The target is a host-nuclease inhibitor protein from a viral metagenome.

Target sequence: MSEAINDLKRCVKQYRDVDNEIRILNKNVYEKREARRIVEMEMCDLIKLRQFDSVDKLKIDDDGSTIKIQRPDTYSKAWSLSKKELESLVTGYFQSTNRFNAEECVTYIVEQRKKSLVGKEFEFSRVIPEE

Starting nanobody, numbered sequentially along its chain: QVQLQESGGGLVQAGGSLRLSCAASGSISSILFMGWYRQAPGKEREFVAGITSDGRTNYADSVKGRFTISRDNDTVYLQMNSLKPEDTAVYYCAAFVLLSLDVLTLRVYWGQGTQVTVSS

Here is the predicted structure of the unmutated complex.
């Protein structure tokens, strides 16, 4: 039996063992993300109260980290545009006008896409001081 | 680069029918919309009918119910029924082409036109 075959068998076993560990870690990460999401929902219900209307940051004294609050209609999602979304917007342009100009079409698409990318949910992000 | 070739124009009596064809060649995978425009002597070019790459159609009010646009791969057809003398014009094929999705750049390419004449 060649030495290379034995080396390959050893590598395959090590690969599987590490892959199994990664799968367990990913499951744990998913569970923690779900737990964090549940807390975020409760935080969202609290931060909606009128007494918190001007609060955009929550400072954590213990470690100096900050939770940043993004409120609906105050932020834009990252720009993205799929080809399918583009085709839909092109159709909308041609239904909205009898003038058929490429520059006007681009302007229409950008304006409509910006409106659809306005964030409609509360979002929370934690900023940790440099480690 | 997109190149458009129209065909199917001609002389027809009022009430008759014609079928225009527009074959696209070149960088055709980036075509988002193809359509027909027309220009009568002394008038501005006007939209007639268009079709998106996913098959959605749009028509000018003046031709609704009489004209039908369709697409077979890279060729767009305009079936013109119940033609009227006021439909007399040079018919141009147009293609709206996506040059860049990243910076959202569109360009319109035009065919050379085909004459449609409707006699009373």
């Amino acid at each position: 039996m060649s030495e290379a075959i034995n080396d390959l068998k050893r590598c395959v076993k090590q690969y599987r063992d590490v892959d199994n560990e990664i799968r367990i870690l990913n499951k744990n990460v998913y569970e923690k993300r779900e737990a964090r999401r549940i807390v975020e929902m409760e935080m969202c219900d609290l931060i909606k109260l009128r007494q918190f209307d001007s609060v955009d940051k929550l400072k954590i004294d213990d470690d100096g980290s900050t939770i940043k609050i993004q409120r609906p209609d105050t932020y834009s999602k990252a720009w993205s545009l799929s080809k399918k979304e583009l085709e839909s917007l092109v159709t909308g342009y041609f239904q909205s006008t009898n003038r058929f100009n490429a520059e006007e079409c681009v302007t229409y698409i950008v304006e409509q896409r910006k409106k659809s990318l306005v964030g409609k949910e509360f979002e929370f992000s934690r900023v940790i001081p440099e480690e | 680069q997109v190149q458009l070739q129209e065909s199917g124009g001609g002389l027809v009596q009022a009430g008759g029918s014609l079928r225009l064809s527009c074959a696209a060649s070149g960088s055709i995978s980036s075509i988002l919309f193809m359509g027909w425009y027309r220009q009568a002597p002394g008038k501005e070019r006007e939209f007639v009918a268009g079709i998106t790459s996913d098959g959605r159609t749009n028509y000018a009010d003046s031709v609704k119910g009489r004209f039908t646009i369709s697409r077979d791969n890279d060729t767009v057809y305009l079936q013109m029924n119940s033609l009227k003398p006021e439909d007399t014009a040079v018919y141009y094929c147009a293609a709206f082409v996506l040059l860049s999705l990243d910076v959202l750049t569109l360009r319109v390419y035009w065919g050379q036109g085909t004459q449609v004449t409707v006699s009373s």

All structures here are predicted, and every verdict on binding is computed from their interfaces rather than measured.

Q: In the binder's CDR2, Thr52 grazes target Thr91, and Asp54 lies near the like-charged target Glu87. What does T52Y+D54I do?

A: It is predicted to weaken binding. No reliable pose emerges, so contacts cannot say why, but any relief from charge repulsion seems outweighed.

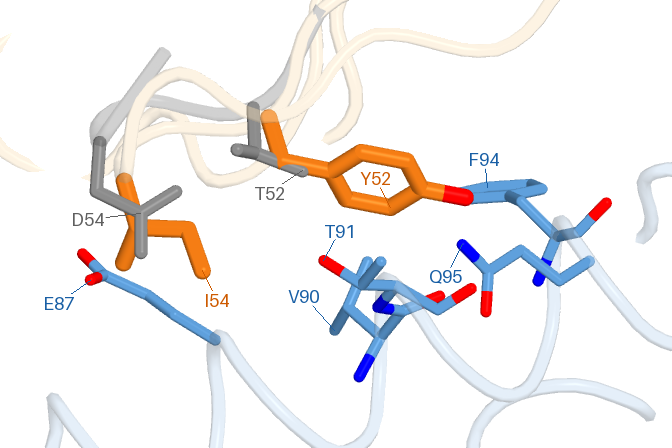
T52Y+D54I overlaid on the earlier pose near target Glu87, Thr91 and Phe94, with old side chains gray, new ones orange and target residues blue. Throughout, dashed lines are the polar contacts of just the one model drawn; only those that persist from model to model count as bonds in the text.

Q: In CDR3, Phe96 rests against target Phe94, Phe100 and Ala102, and Leu104 against target Val106 and Ile109. How does F96H+L104N fare?

A: The pair is predicted to be deleterious, leaving the binder's placement uncertain. More polar side chains probably suit these hydrophobic patches poorly.

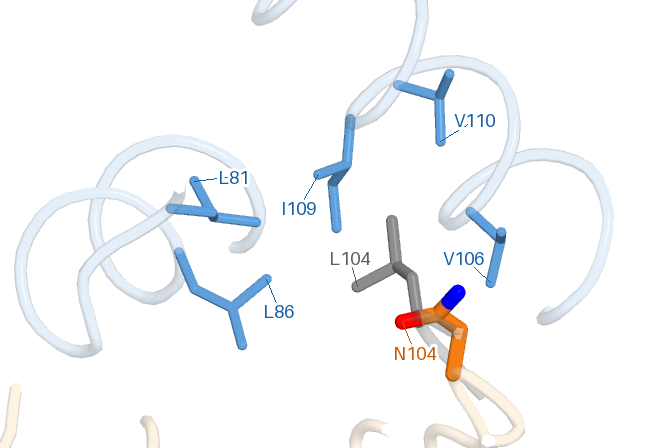
L104N beside target Val106, Ile109 and Val110.

Q: CDR2's Arg56 hydrogen-bonds to the target's Glu87 backbone and leans on its Thr91, while CDR3's Val108 brushes target Ala102. What about R56V+V108N?

A: This candidate is predicted to strengthen binding and becomes the current lead. Val56 meets target Thr91 and Gln95, while Asn108 touches target Phe100 and hydrogen-bonds to the Ala102 backbone. Binder Thr52 also bonds to target Thr91. The new hydrogen bonds may help, though neither mutation is tested alone.

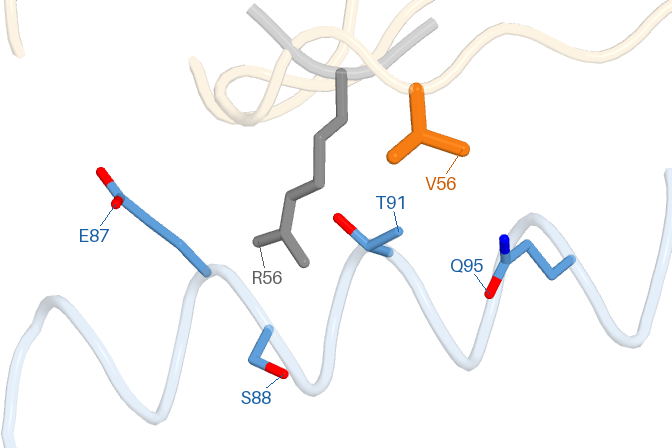
R56V beside target Glu87, Thr91 and Gln95.

Q: CDR1's Phe33 contacts target Phe94 and Phe100. In CDR3, Leu106 contacts target Cys105 and Val106, and Tyr109 skims target Phe100. What follows from F33V+L106Y+Y109R?

A: Binding is predicted to weaken. Val33 keeps both partners, Tyr106 trades target Cys105 for Ala102, and Arg109 finds no lasting contact. Binder Thr52 loses its hold on target Thr91, which may contribute.

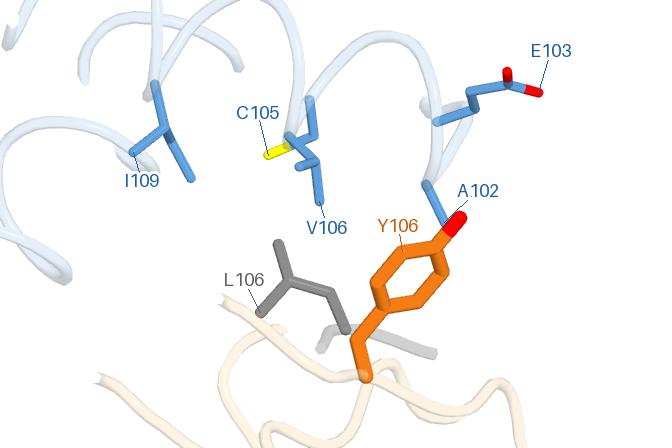
L106Y beside target Ala102, Cys105 and Val106.

Q: With Phe33 still against the target's two phenylalanines, and CDR3's Val103 lacking a regular partner, what does F33I+V103S bring?

A: It is predicted to be beneficial, and both mutations carry forward. Ile33 keeps both rings and adds target Val90, while Ser103 stays unengaged. In the framework, Tyr37 bonds to the target's Phe100 backbone and Phe47 meets both rings. Branched isoleucine may fit this cluster better, though serine's share is unknown.

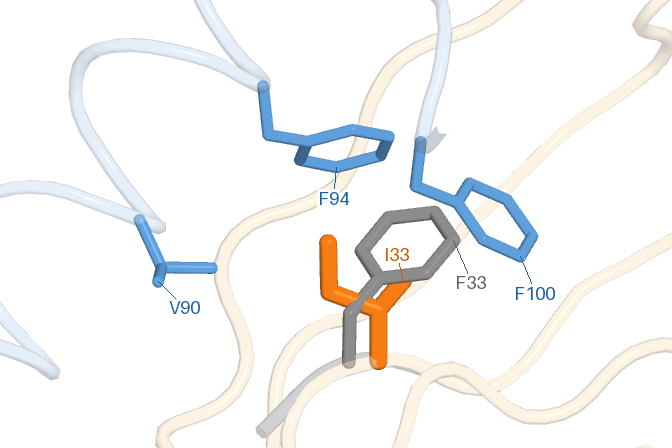
F33I beside target Val90, Phe94 and Phe100.

Q: In CDR2, Asp54 now has no stable contact, and Thr57 just reaches target Phe94. How does D54L+T57I compare?

A: It is predicted to be neutral, so the current lead stays. Leu54 lies against target Glu87, and Ile57 makes no lasting contact. Binder Thr52 and Ser53 gain hydrogen bonds while Asn58 loses one, so gains and losses perhaps cancel.

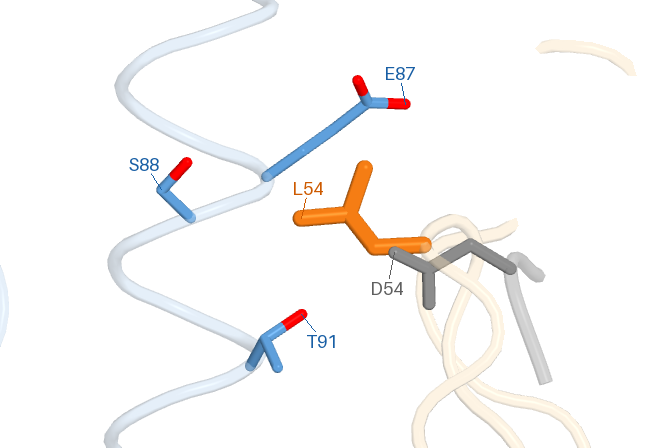
D54L beside target Glu87, Ser88 and Thr91.

Q: Binder Ile33 touches target Val90, Phe94 and Phe100, and binder Thr52 shares that Phe94. What happens with I33Y+T52Y?

A: The pair is predicted to weaken binding greatly, and no trustworthy pose results. Two added rings may overcrowd the space around target Phe94.

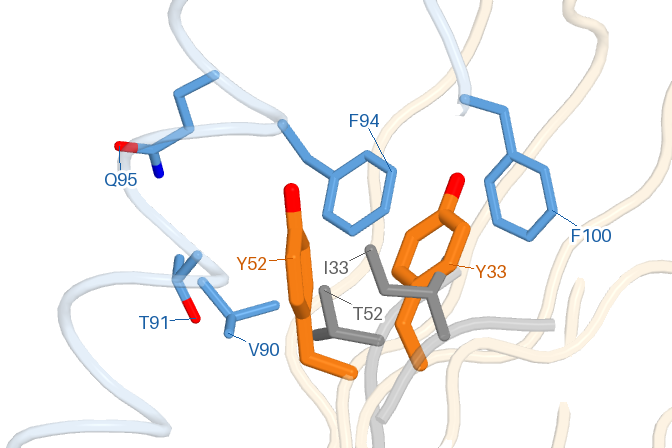
I33Y+T52Y near target Val90, Phe94 and Phe100.

Q: Binder Phe96 now contacts target Val90, Phe100, Asn101, Ala102 and Cys105, while Asp54 and CDR3's Asp102 lack steady partners. What of D54L+F96L+D102E?

A: Binding is predicted to strengthen, making this the current lead. Leu54 meets target Glu87, Leu96 keeps target Phe100, Ala102 and Cys105, and Glu102 remains free. Binder Ser29 and Thr52 regain hydrogen bonds to target Lys83 and Thr91, respectively. Since D54L also appears in a neutral pair, a better fit by the smaller Leu96 is plausible but unproven.

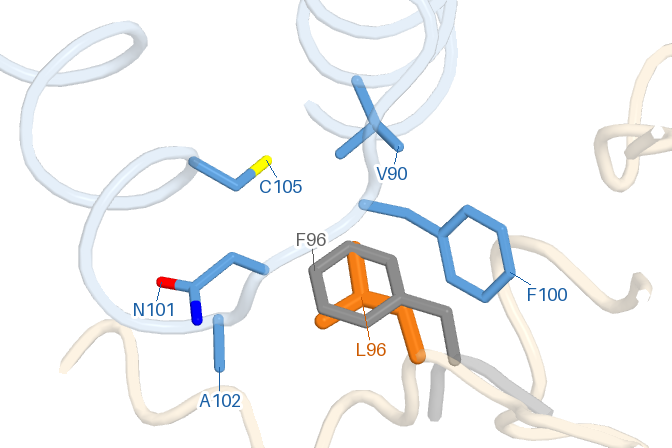
F96L beside target Phe100, Ala102 and Cys105.

Q: CDR1's Gly35 grazes target Phe100, and Leu104 sits on target Val106 and Ile109. Where does G35D+L104F land?

A: It is predicted to be strongly deleterious. Asp35 presses on target Phe100 and Phe104 adds target Leu81 and Val110, but framework Phe47 loses both target phenylalanines. Burying a charge beside an aromatic ring probably costs more than extra contacts repay.

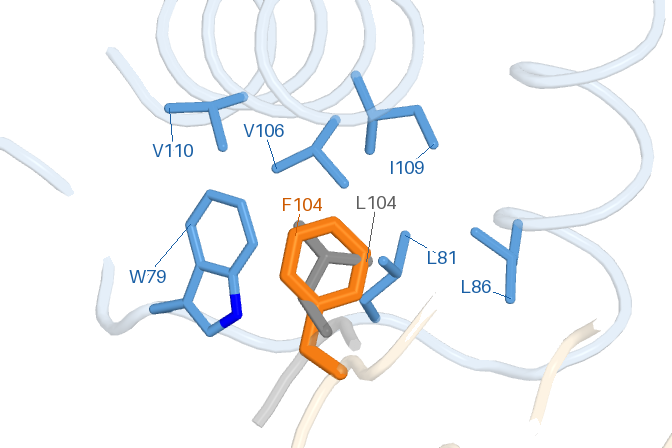
L104F among target Leu81, Val106, Ile109 and Val110.

Q: Binder Leu96 and Leu106 share target Ala102 and Cys105, and reach target Phe100 and Val106, respectively. What does L96R+L106F do?

A: It is predicted to weaken binding sharply. There is no dependable pose to inspect, but arginine's charge likely suits this nonpolar patch badly, and phenylalanine may crowd it.

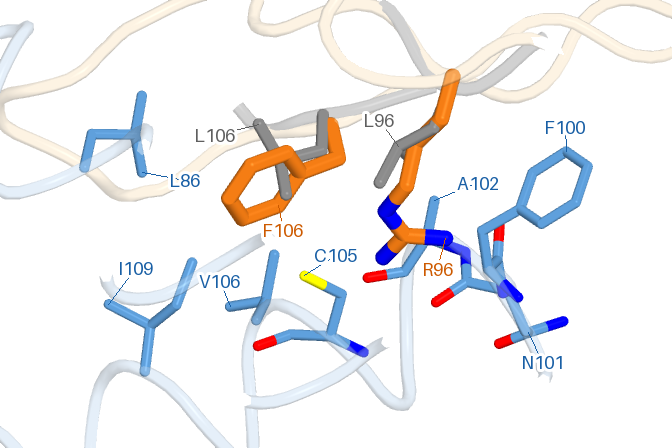
L96R+L106F overlaid on the earlier pose near target Phe100, Ala102, Cys105 and Val106.

Q: CDR2's Asn58 touches target Phe94 and hydrogen-bonds to target Asn98. CDR3's Leu101 spans target Leu81, Ser82, Lys83 and Leu86. How about N58K+L101Y?

A: This pair is predicted to be deleterious. Lys58 keeps only target Phe94, Tyr101 keeps only target Leu86, and binder Ser29 loses its bond to target Lys83. Thinner contact at both sites may be responsible.

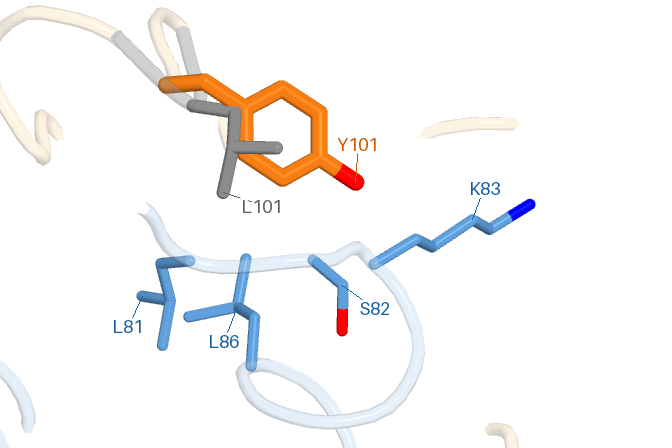
L101Y beside target Leu81, Ser82, Lys83 and Leu86.

Q: L96F+L101R replaces the leucine by target Phe100 and the one spanning target Leu81 to Leu86. What is the result?

A: Binding is predicted to weaken greatly. Phe96 recovers its former contacts. Arg101 bonds to the target's Leu81 backbone but packs only against its Leu86, and binder Asn108 loses its bond to target Ala102. Earlier leads tolerate Phe96, so arginine may account for much of the drop.

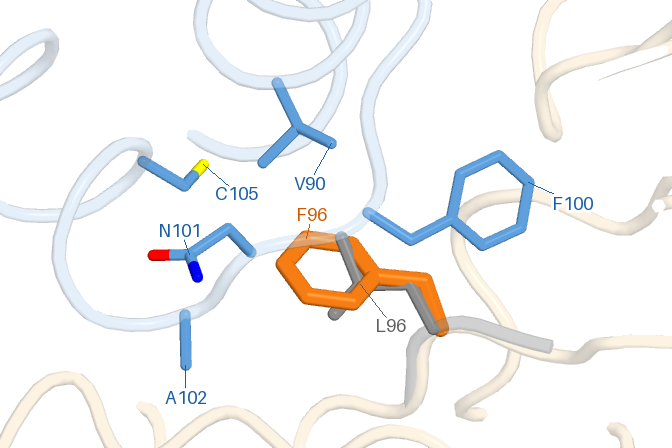
L96F near target Val90, Phe100 and Cys105, with the old binder overlaid on the new pose.

Q: Gly35 borders target Phe100, Leu101 covers target Leu81 and Leu86, and Leu106 covers target Ala102, Cys105 and Val106. What comes of G35S+L101S+L106R?

A: The trio is predicted to be highly deleterious, with no convincing pose. Exchanging two interface leucines for polar or charged residues probably removes important hydrophobic packing.

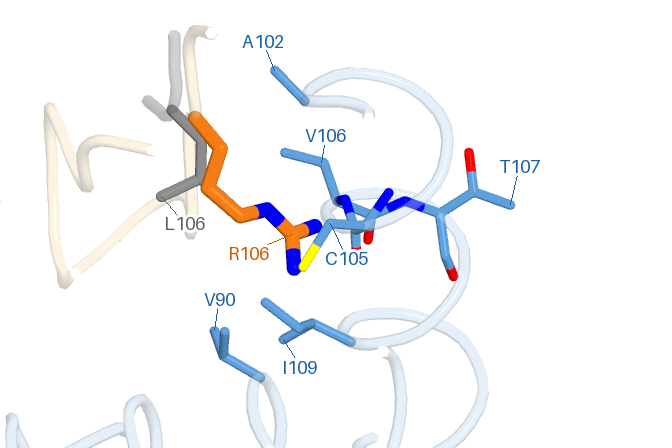
L106R overlaid on the earlier pose near target Ala102, Cys105 and Val106.

Q: CDR1's Leu32 touches target Val90, Leu54 touches target Glu87, and Leu104 touches target Val106 and Ile109. How does L32V+L54V+L104Y do?

A: It is predicted to weaken binding. Val32 keeps its partner, Val54 only skims the target, and Tyr104 shifts to target Leu81. Leaving the helical patch may hurt, as may binder Thr52's lost bond to target Thr91.

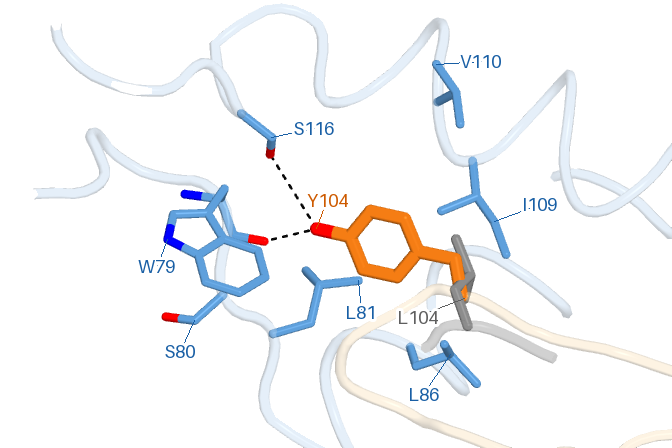
L104Y near target Leu81, Ile109 and Val110.

Q: CDR2's Gly50 brushes target Phe94, and Leu104 still holds target Val106 and Ile109. What about G50L+L104V?

A: This candidate is predicted to be deleterious. Leu50 contacts target Phe94 and Val104 keeps both partners, but framework Phe47 loses target Asn98 and Phe100. Bulk at position 50 may disturb neighboring packing.

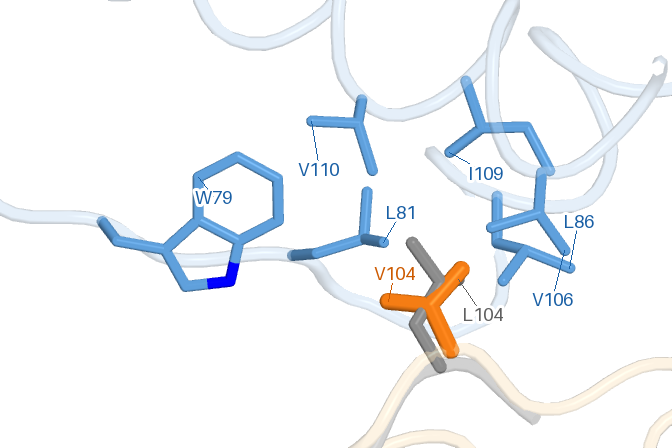
L104V beside target Val106 and Ile109.

Q: Binder Leu96 and Leu106 both meet target Ala102 and Cys105, while Asn108 bonds to the target backbone at Phe100 and Ala102. What does L96G+L106T+N108G yield?

A: It is predicted to weaken binding severely, and the pose is unresolved. Trimming these side chains presumably sacrifices packing and hydrogen bonds together.

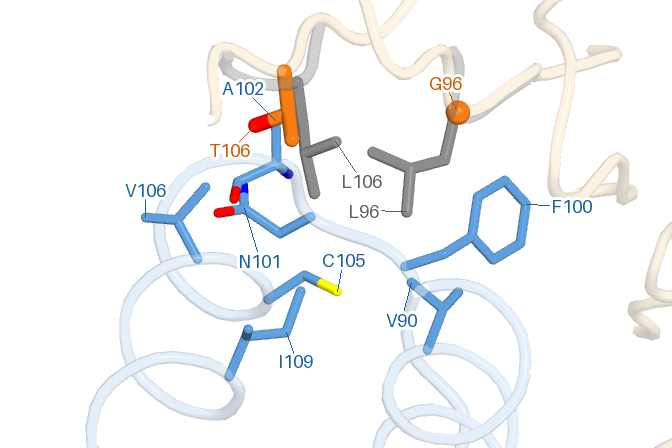
L96G+L106T overlaid on the earlier pose near target Phe100, Ala102 and Cys105.

Q: CDR1's Met34, CDR2's Gly50 and CDR3's Arg107 lightly touch target Phe100, Phe94 and Ala102, respectively. How does M34D+G50Y+R107Q fare?

A: It is predicted to be deleterious. Asp34 has no stable partner, Tyr50 meets target Phe94, and Gln107 still grazes target Ala102. Framework Phe47 loses both target phenylalanines, again suggesting crowding from position 50.

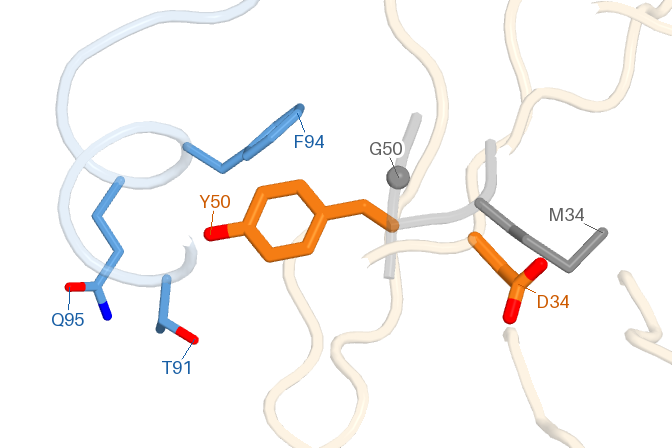
M34D+G50Y near target Thr91, Phe94 and Gln95.

The best design overall carries F33I+D54L+R56V+F96L+D102E+V103S+V108N. It is predicted to bind far better than the starting nanobody, with moderate confidence in its modelled interface.

Final sequence: QVQLQESGGGLVQAGGSLRLSCAASGSISSILIMGWYRQAPGKEREFVAGITSLGVTNYADSVKGRFTISRDNDTVYLQMNSLKPEDTAVYYCAALVLLSLESLTLRNYWGQGTQVTVSS

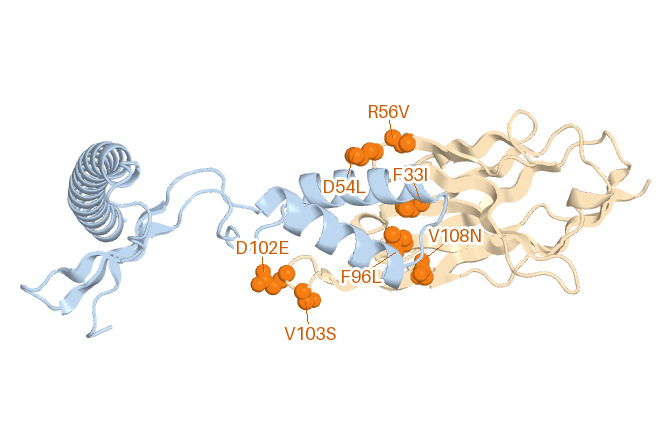
The final complex, with the target pale blue, the binder pale orange and side chains that differ from the start as orange spheres.

The predictions favor a mostly aliphatic binding surface against this target. Binder Ile33, helped by framework Tyr37 and Phe47, covers the target's Val90, Phe94 and Phe100 cluster. Leucines at binder positions 96, 104 and 106 line the target helix from Ala102 to Ile109, while those at 98 and 101 cover target Leu86. Nonpolar Leu54 and Val56 in CDR2 face target Glu87 and Thr91. Small polar binder residues supply hydrogen bonds: Thr52 to target Thr91, Ser53 to target Glu87, Asn58 to target Asn98, and Asn108 to the target backbone.

Every candidate combines mutations, so individual preferences remain inferences. Still, the predictions disfavor charged, polar or aromatic replacements for the binder leucines at 96, 101, 104 and 106, as well as shortening them. They also argue against tyrosine at 52 and against adding side chains at Gly35 or Gly50.